A histidine that ferries a phosphoryl group between proteins marks this site on the target, an HPr family phosphocarrier protein from Kiritimatiellota. All structures and binding outcomes described here are computed, not measured.

The target's sequence: MVERKAVIKNEAGIHCRPTAVITQEAAKVDAVIMILSPGGTCQLGSALDLMMLGLSQGTLVNIQVEGPDEEQVADQFRELFETEFDFPNAGLGG

The starting design, an 85-residue minibinder: GMSPAEAVAFIKRLMREVRAQAEAKVRSEPEMGERALEVARTFLYQSLEEEGIDTPENKKLLDELFAAMAADIRKLVEEVKKANQ

That histidine, H15, lies in a target loop beside the helical residues C16, R17, T19 and A20. The target's S46, A47, L48, D49, M51 and M52 form the other, largely hydrophobic part of the site. From the binder's first helix, Q21 meets target S46 and L48, while K25 forms a salt bridge with target D49. The binder's second helix lays A36, V39, F43, Q46 and E50 across the site, running from target M52 to R17.

What does V39I do in the binder's second helix? The modelled interaction gets weaker, and the mutation is dropped. V39 nestles against target L48, M51 and M52, whereas the isoleucine variant cannot be placed reliably. Isoleucine is also hydrophobic and branched but has one more carbon, so space at this spot may be tight.

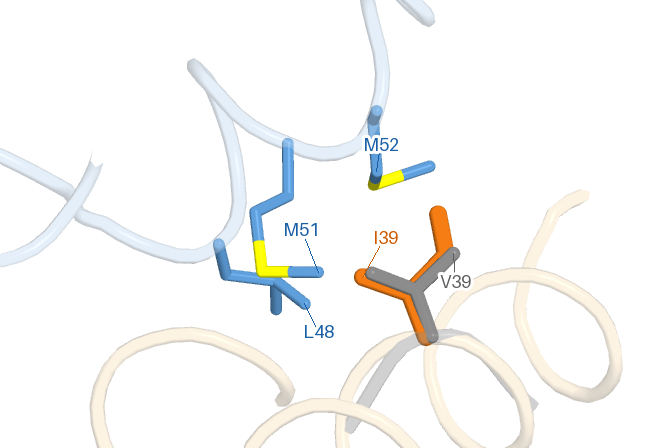
Binder mutation V39I beside target L48, M51 and M52, with the old side chain in gray, the new one in orange and target residues in blue. The close-ups each come from a single predicted structure, whose polar contacts are dashed; only those that persist from model to model count as bonds in the text.

How does the binder fare with Q46M, farther along that helix? This mutation is predicted to destabilize the complex and is not kept. Binder Q46 rests on target C16 and hydrogen-bonds to its backbone. A methionine side chain gives up that polar group, but with no dependable pose for the variant, it is unclear whether the missing bond or the fit of methionine is responsible.

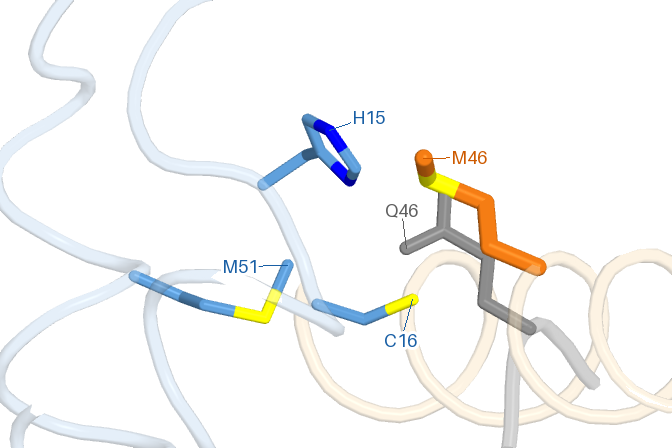
Binder mutation Q46M with target H15, C16 and M51.

What follows from reversing a charge with E50R? The modelled interaction is about as strong as before, so the starting design stays. Binder E50 forms a salt bridge with target R17, while R50 finds no lasting partner and the binder docks differently. Two arginines would be expected to repel, which may explain the move. A similar outcome can therefore conceal a different interface.

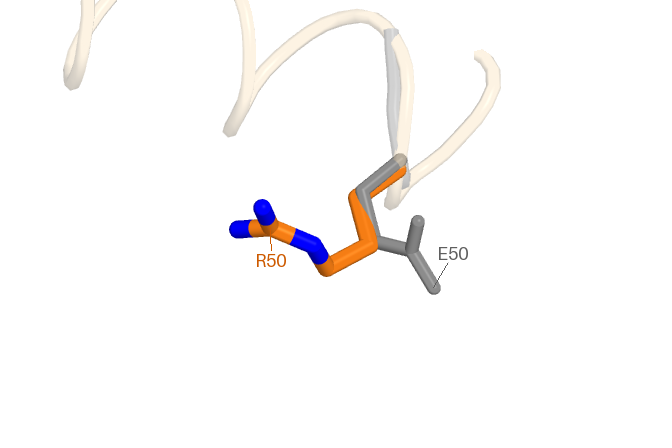
Binder mutation E50R, with the old binder overlaid on the new pose and no target residue near enough to draw.

Suppose the second helix takes V39W/T42F/Q46S together: what then? The modelled interface deteriorates sharply, and none of the three is retained. Originally, binder V39 sits among target L48, M51 and M52, binder T42 grazes M51, and binder Q46 bonds to the backbone of target C16. The variant has no trustworthy placement. Two large rings a helical turn apart could crowd the hydrophobic patch, though their effect cannot be separated from the serine's.

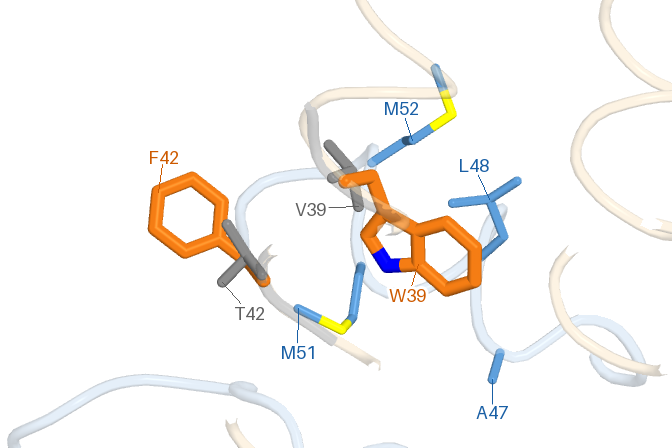
Binder mutations V39W and T42F, overlaid on the earlier pose, with target A47, L48, M51 and M52.

Where does Q21E/R35N/Q46E leave the design? Predicted binding is essentially unchanged, and the variant is not adopted. In the starting design, binder Q21 and Q46 hydrogen-bond to the target backbone at L48 and C16 respectively, and binder R35, in the second helix, brushes target M52. The variant takes another pose, in which none of the new residues keeps a steady contact. It therefore says little about how they would suit the original arrangement.

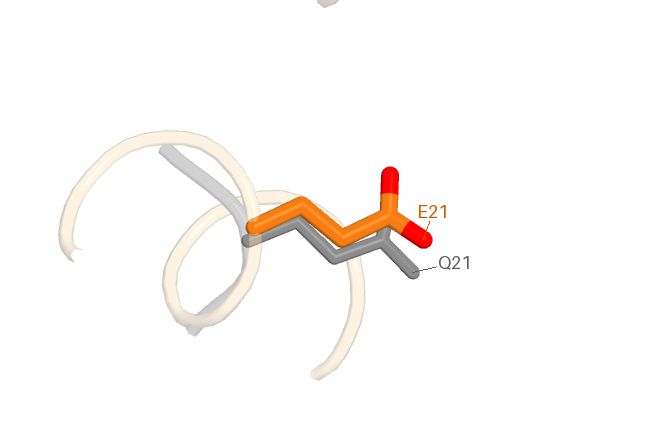
Binder mutation Q21E, with the old binder overlaid on the new pose and no target residue within drawing range.

And what of Q21D/A36M/Q46E? The modelled interface holds level, so the starting design remains the best so far. Binder D21 still lies against target S46 and L48, but its hydrogen bond goes to S46 instead of the L48 backbone. Binder M36 touches target M52 as alanine does, and binder E46 stays on target C16 without the hydrogen bond. Elsewhere, binder R35 gains packing and a backbone hydrogen bond at target M52, and target L48 exchanges its contact with binder V39 for one with A40. These gains and losses plausibly cancel.

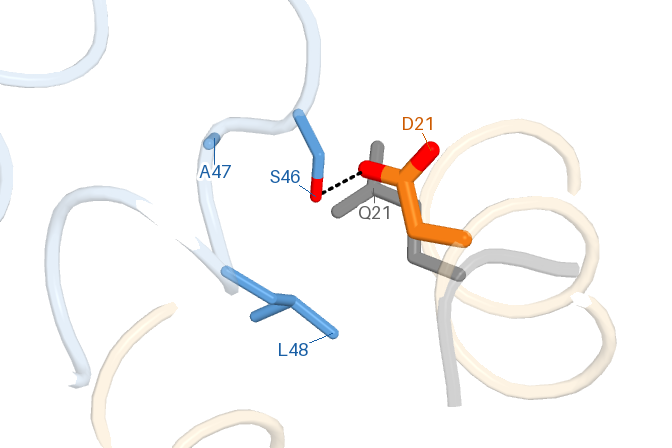
Binder mutation Q21D with target S46, A47 and L48.

What is the effect of R35Q alone? The modelled interaction gets much weaker, and arginine stays. Binder R35 only skims target M52 in the starting design, yet with glutamine there is no convincing docked arrangement. So light a contact does not explain so large a loss.

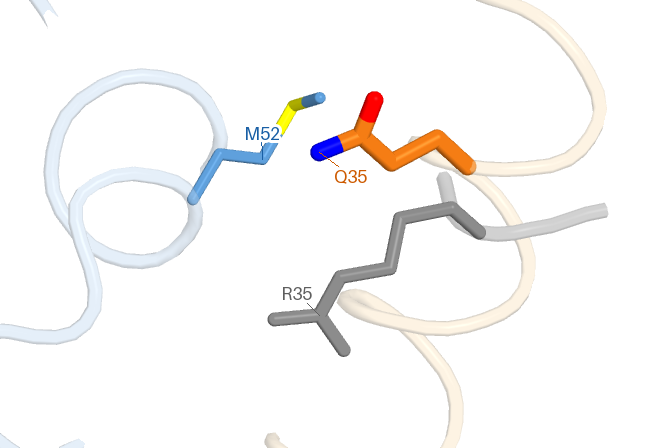
Binder mutation R35Q next to target M52.

How does the complex respond to M2L/Q21E/F43Y? The set is predicted to destabilize it and is discarded. Binder M2, in a loop, has no regular contact with the target. Binder Q21 bonds to the backbone of target L48, and binder F43 lies across target C16, A47 and M51. The variant's own contacts are uncertain, and with two interface positions altered at once, no single mutation can be blamed.

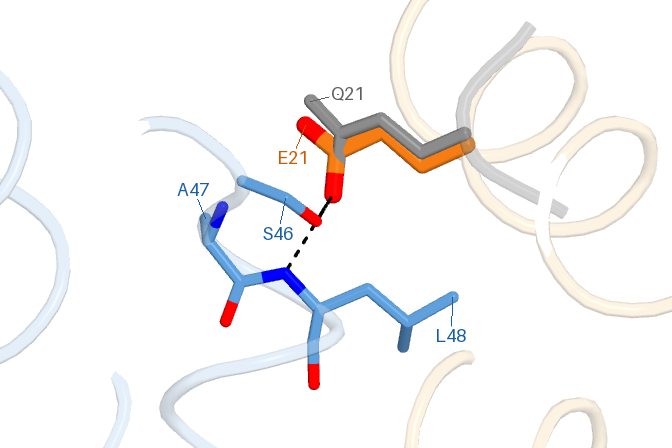
Binder mutation Q21E near target S46, A47 and L48.

What happens with Q21N/A40V/E50D? The modelled interface deteriorates greatly, leaving the starting design in place. Two mutations shorten the binder's polar side chains: Q21, which reaches the backbone of target L48, and E50, which pairs with target R17. The third enlarges A40, a second-helix residue just touching target L48. Lost reach or added bulk could each matter, but no reliable pose emerges to distinguish them.

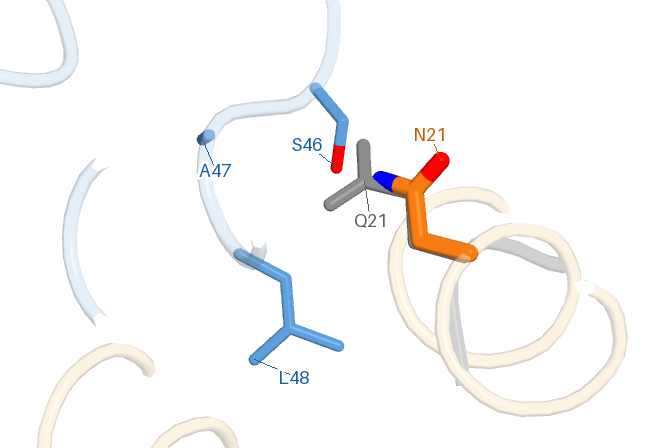
Binder mutation Q21N, overlaid on the earlier pose, with target S46, A47 and L48.

How does an aromatic ring sit in the first helix, as in Q21Y? It is predicted to destabilize the complex severely and is left behind. Binder Q21 fits against target S46 and L48 while hydrogen-bonding to the L48 backbone, but the tyrosine variant has no well-defined position on the target. A broad, rigid ring probably cannot reproduce the fit of a slim polar side chain.

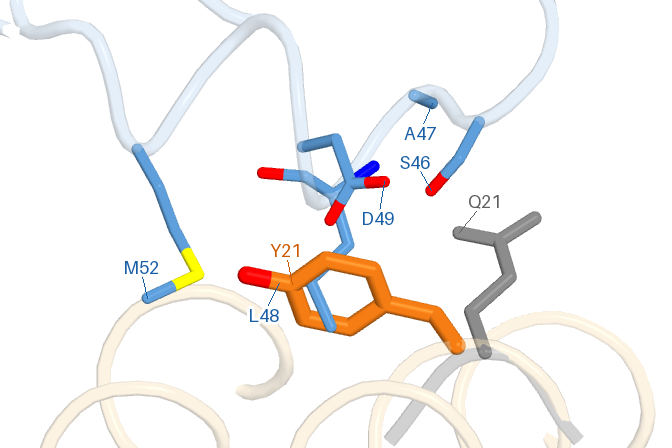
Binder mutation Q21Y, overlaid on the earlier pose, with target S46, A47, L48, D49 and M52.

What comes of combining F43Y/Q46E/E78A? The modelled interface improves, and this variant becomes the best design so far. Binder Y43 covers target C16, A47 and M51 just as phenylalanine does, and binder E46 preserves both the packing and the backbone hydrogen bond at C16. Position 78, in the binder's third helix, makes no steady target contact before or after. Binder R35 now settles against target M52. The contacts change so little that they do not reveal which mutation helps, and all three are carried forward.

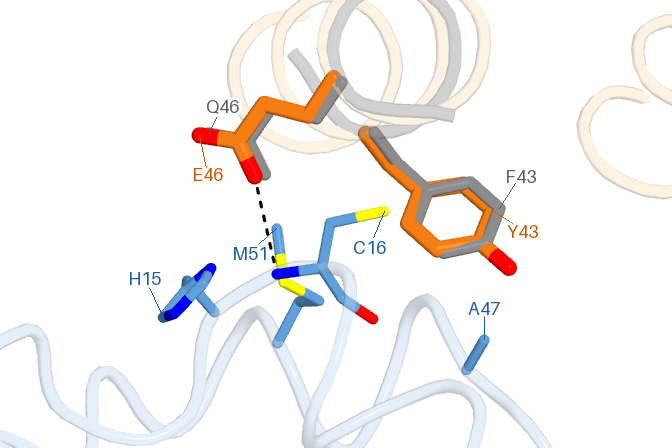
Binder mutations F43Y and Q46E with target H15, C16, A47 and M51.

On this new background, what does A40M/Y43F/E50A do? The modelled interaction becomes far weaker, so the variant is set aside. It puts a long side chain where binder A40 grazes target L48, returns the ring over target C16, A47 and M51 to phenylalanine, and removes the acid that pairs with target R17. No credible pose results. Since phenylalanine fits in the starting design, crowding at binder position 40 or the lost charge seems the likelier cause, but neither is isolated.

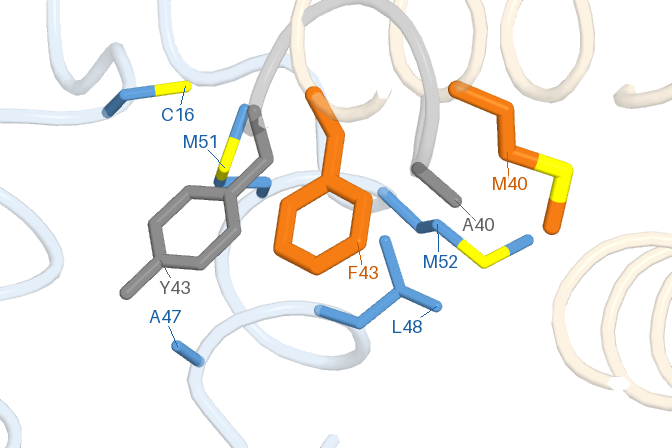
Binder mutations Y43F and A40M with target C16, A47, L48, M51 and M52.

How does Q21E/A36K/S47A compare with the best design so far? Its modelled interface is much poorer, and it goes no further. Before the change, binder Q21 bonds to target L48, binder A36 lies against target M52, and binder S47, in the second helix, lightly touches target C16. Afterwards the binder cannot be located with confidence. Two new charges beside a hydrophobic patch may be costly, although the three effects remain entangled.

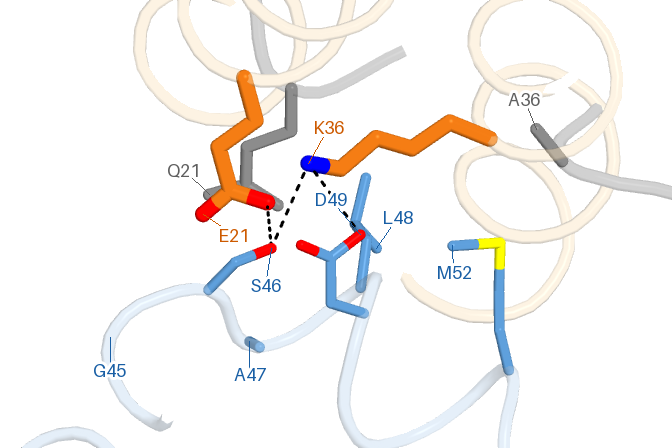
Binder mutations Q21E and A36K with target G45, S46, A47, L48, D49 and M52.

What if an acid is simply shortened, by E50D? Predicted stability hardly moves, and glutamate is retained. Binder E50 lies against target R17 and forms a salt bridge with it, whereas D50 makes only glancing contact with target C16 and R17. The salt bridge seems to contribute little, as is common for charge pairs exposed to water.

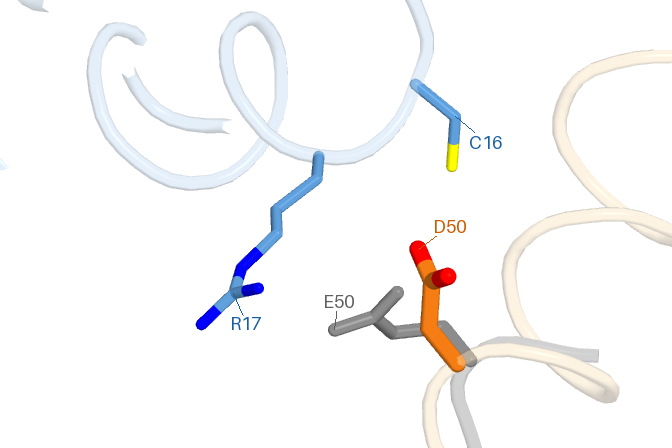
Binder mutation E50D with target C16 and R17.

What does Q21E do by itself? The modelled interaction gets dramatically weaker, and glutamine stays. Binder Q21 rests on target L48 and hydrogen-bonds to its backbone, while the glutamate variant yields no secure pose. Glutamate has nearly the same shape, but it cannot donate a hydrogen bond and brings a negative charge near target D49. Charge alone is an incomplete explanation, since aspartate is tolerated in Q21D/A36M/Q46E, where it bonds to target S46. Glutamate may specifically misfit this arrangement, as the only variant that carries it without a loss docks differently.

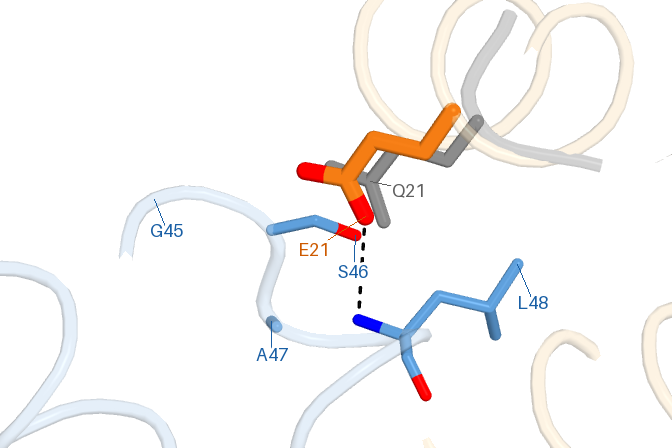
Binder mutation Q21E with target G45, S46, A47 and L48.

What results from placing tryptophan in the second helix with E46W? The modelled interaction gets much stronger, and the mutation is kept. Binder E46 contacts target C16 and hydrogen-bonds to its backbone. W46 gives up that bond but spreads over target C16, R17 and A20, and the broad indole ring probably buries enough surface to more than repay the loss. Given the weaker prediction for Q46M, shape appears to matter as well as hydrophobicity.

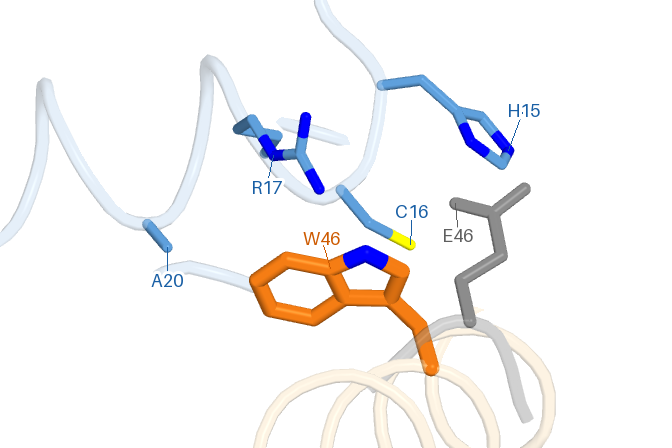
Binder mutation E46W with target H15, C16, R17 and A20.

The best design overall differs from the start by F43Y/Q46W/E78A. Its interface is predicted with confidence, and its modelled interaction is far stronger than the starting design's.

Its sequence: GMSPAEAVAFIKRLMREVRAQAEAKVRSEPEMGERALEVARTYLYWSLEEEGIDTPENKKLLDELFAAMAADIRKLVAEVKKANQ

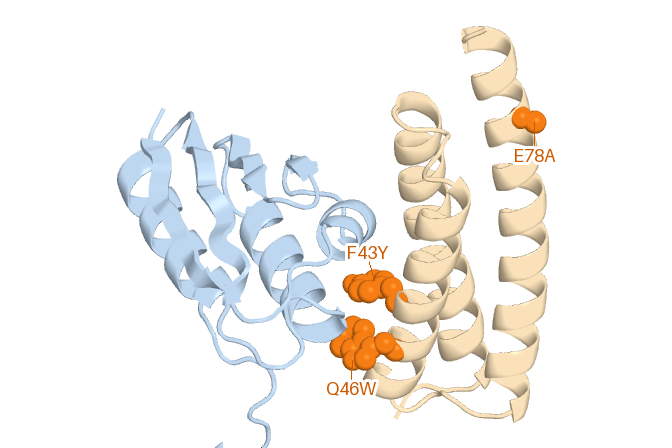
The whole final complex, with the target in pale blue, the binder in pale orange and the side chains that differ from the start as orange spheres.

For this target, the predictions favor a helix that covers both parts of the site. Binder position 46 does best with tryptophan over target C16, R17 and A20, the only gain traced to a single mutation. Position 43 suits an aromatic ring, tyrosine or phenylalanine, spanning target C16, A47 and M51. Against the target's L48, M51 and M52, the favored design presents the compact A36, V39 and A40, with its loop residue M32 and its R35 also closing around target M52.

Among polar contacts, the predictions favor a neutral glutamine at binder position 21, bonded to the backbone of target L48, and arginine at 35, bonded to the backbone of target M52. Salt bridges join binder K25 to target D49 and binder E50 to target R17, though the first is untested and the second tolerates a shorter acid. The predictions argue against extra bulk at binder position 39, glutamate or tyrosine at 21, glutamine at 35 and methionine at 46. Larger residues at 40 also look unfavorable, but that evidence comes only from combined mutations.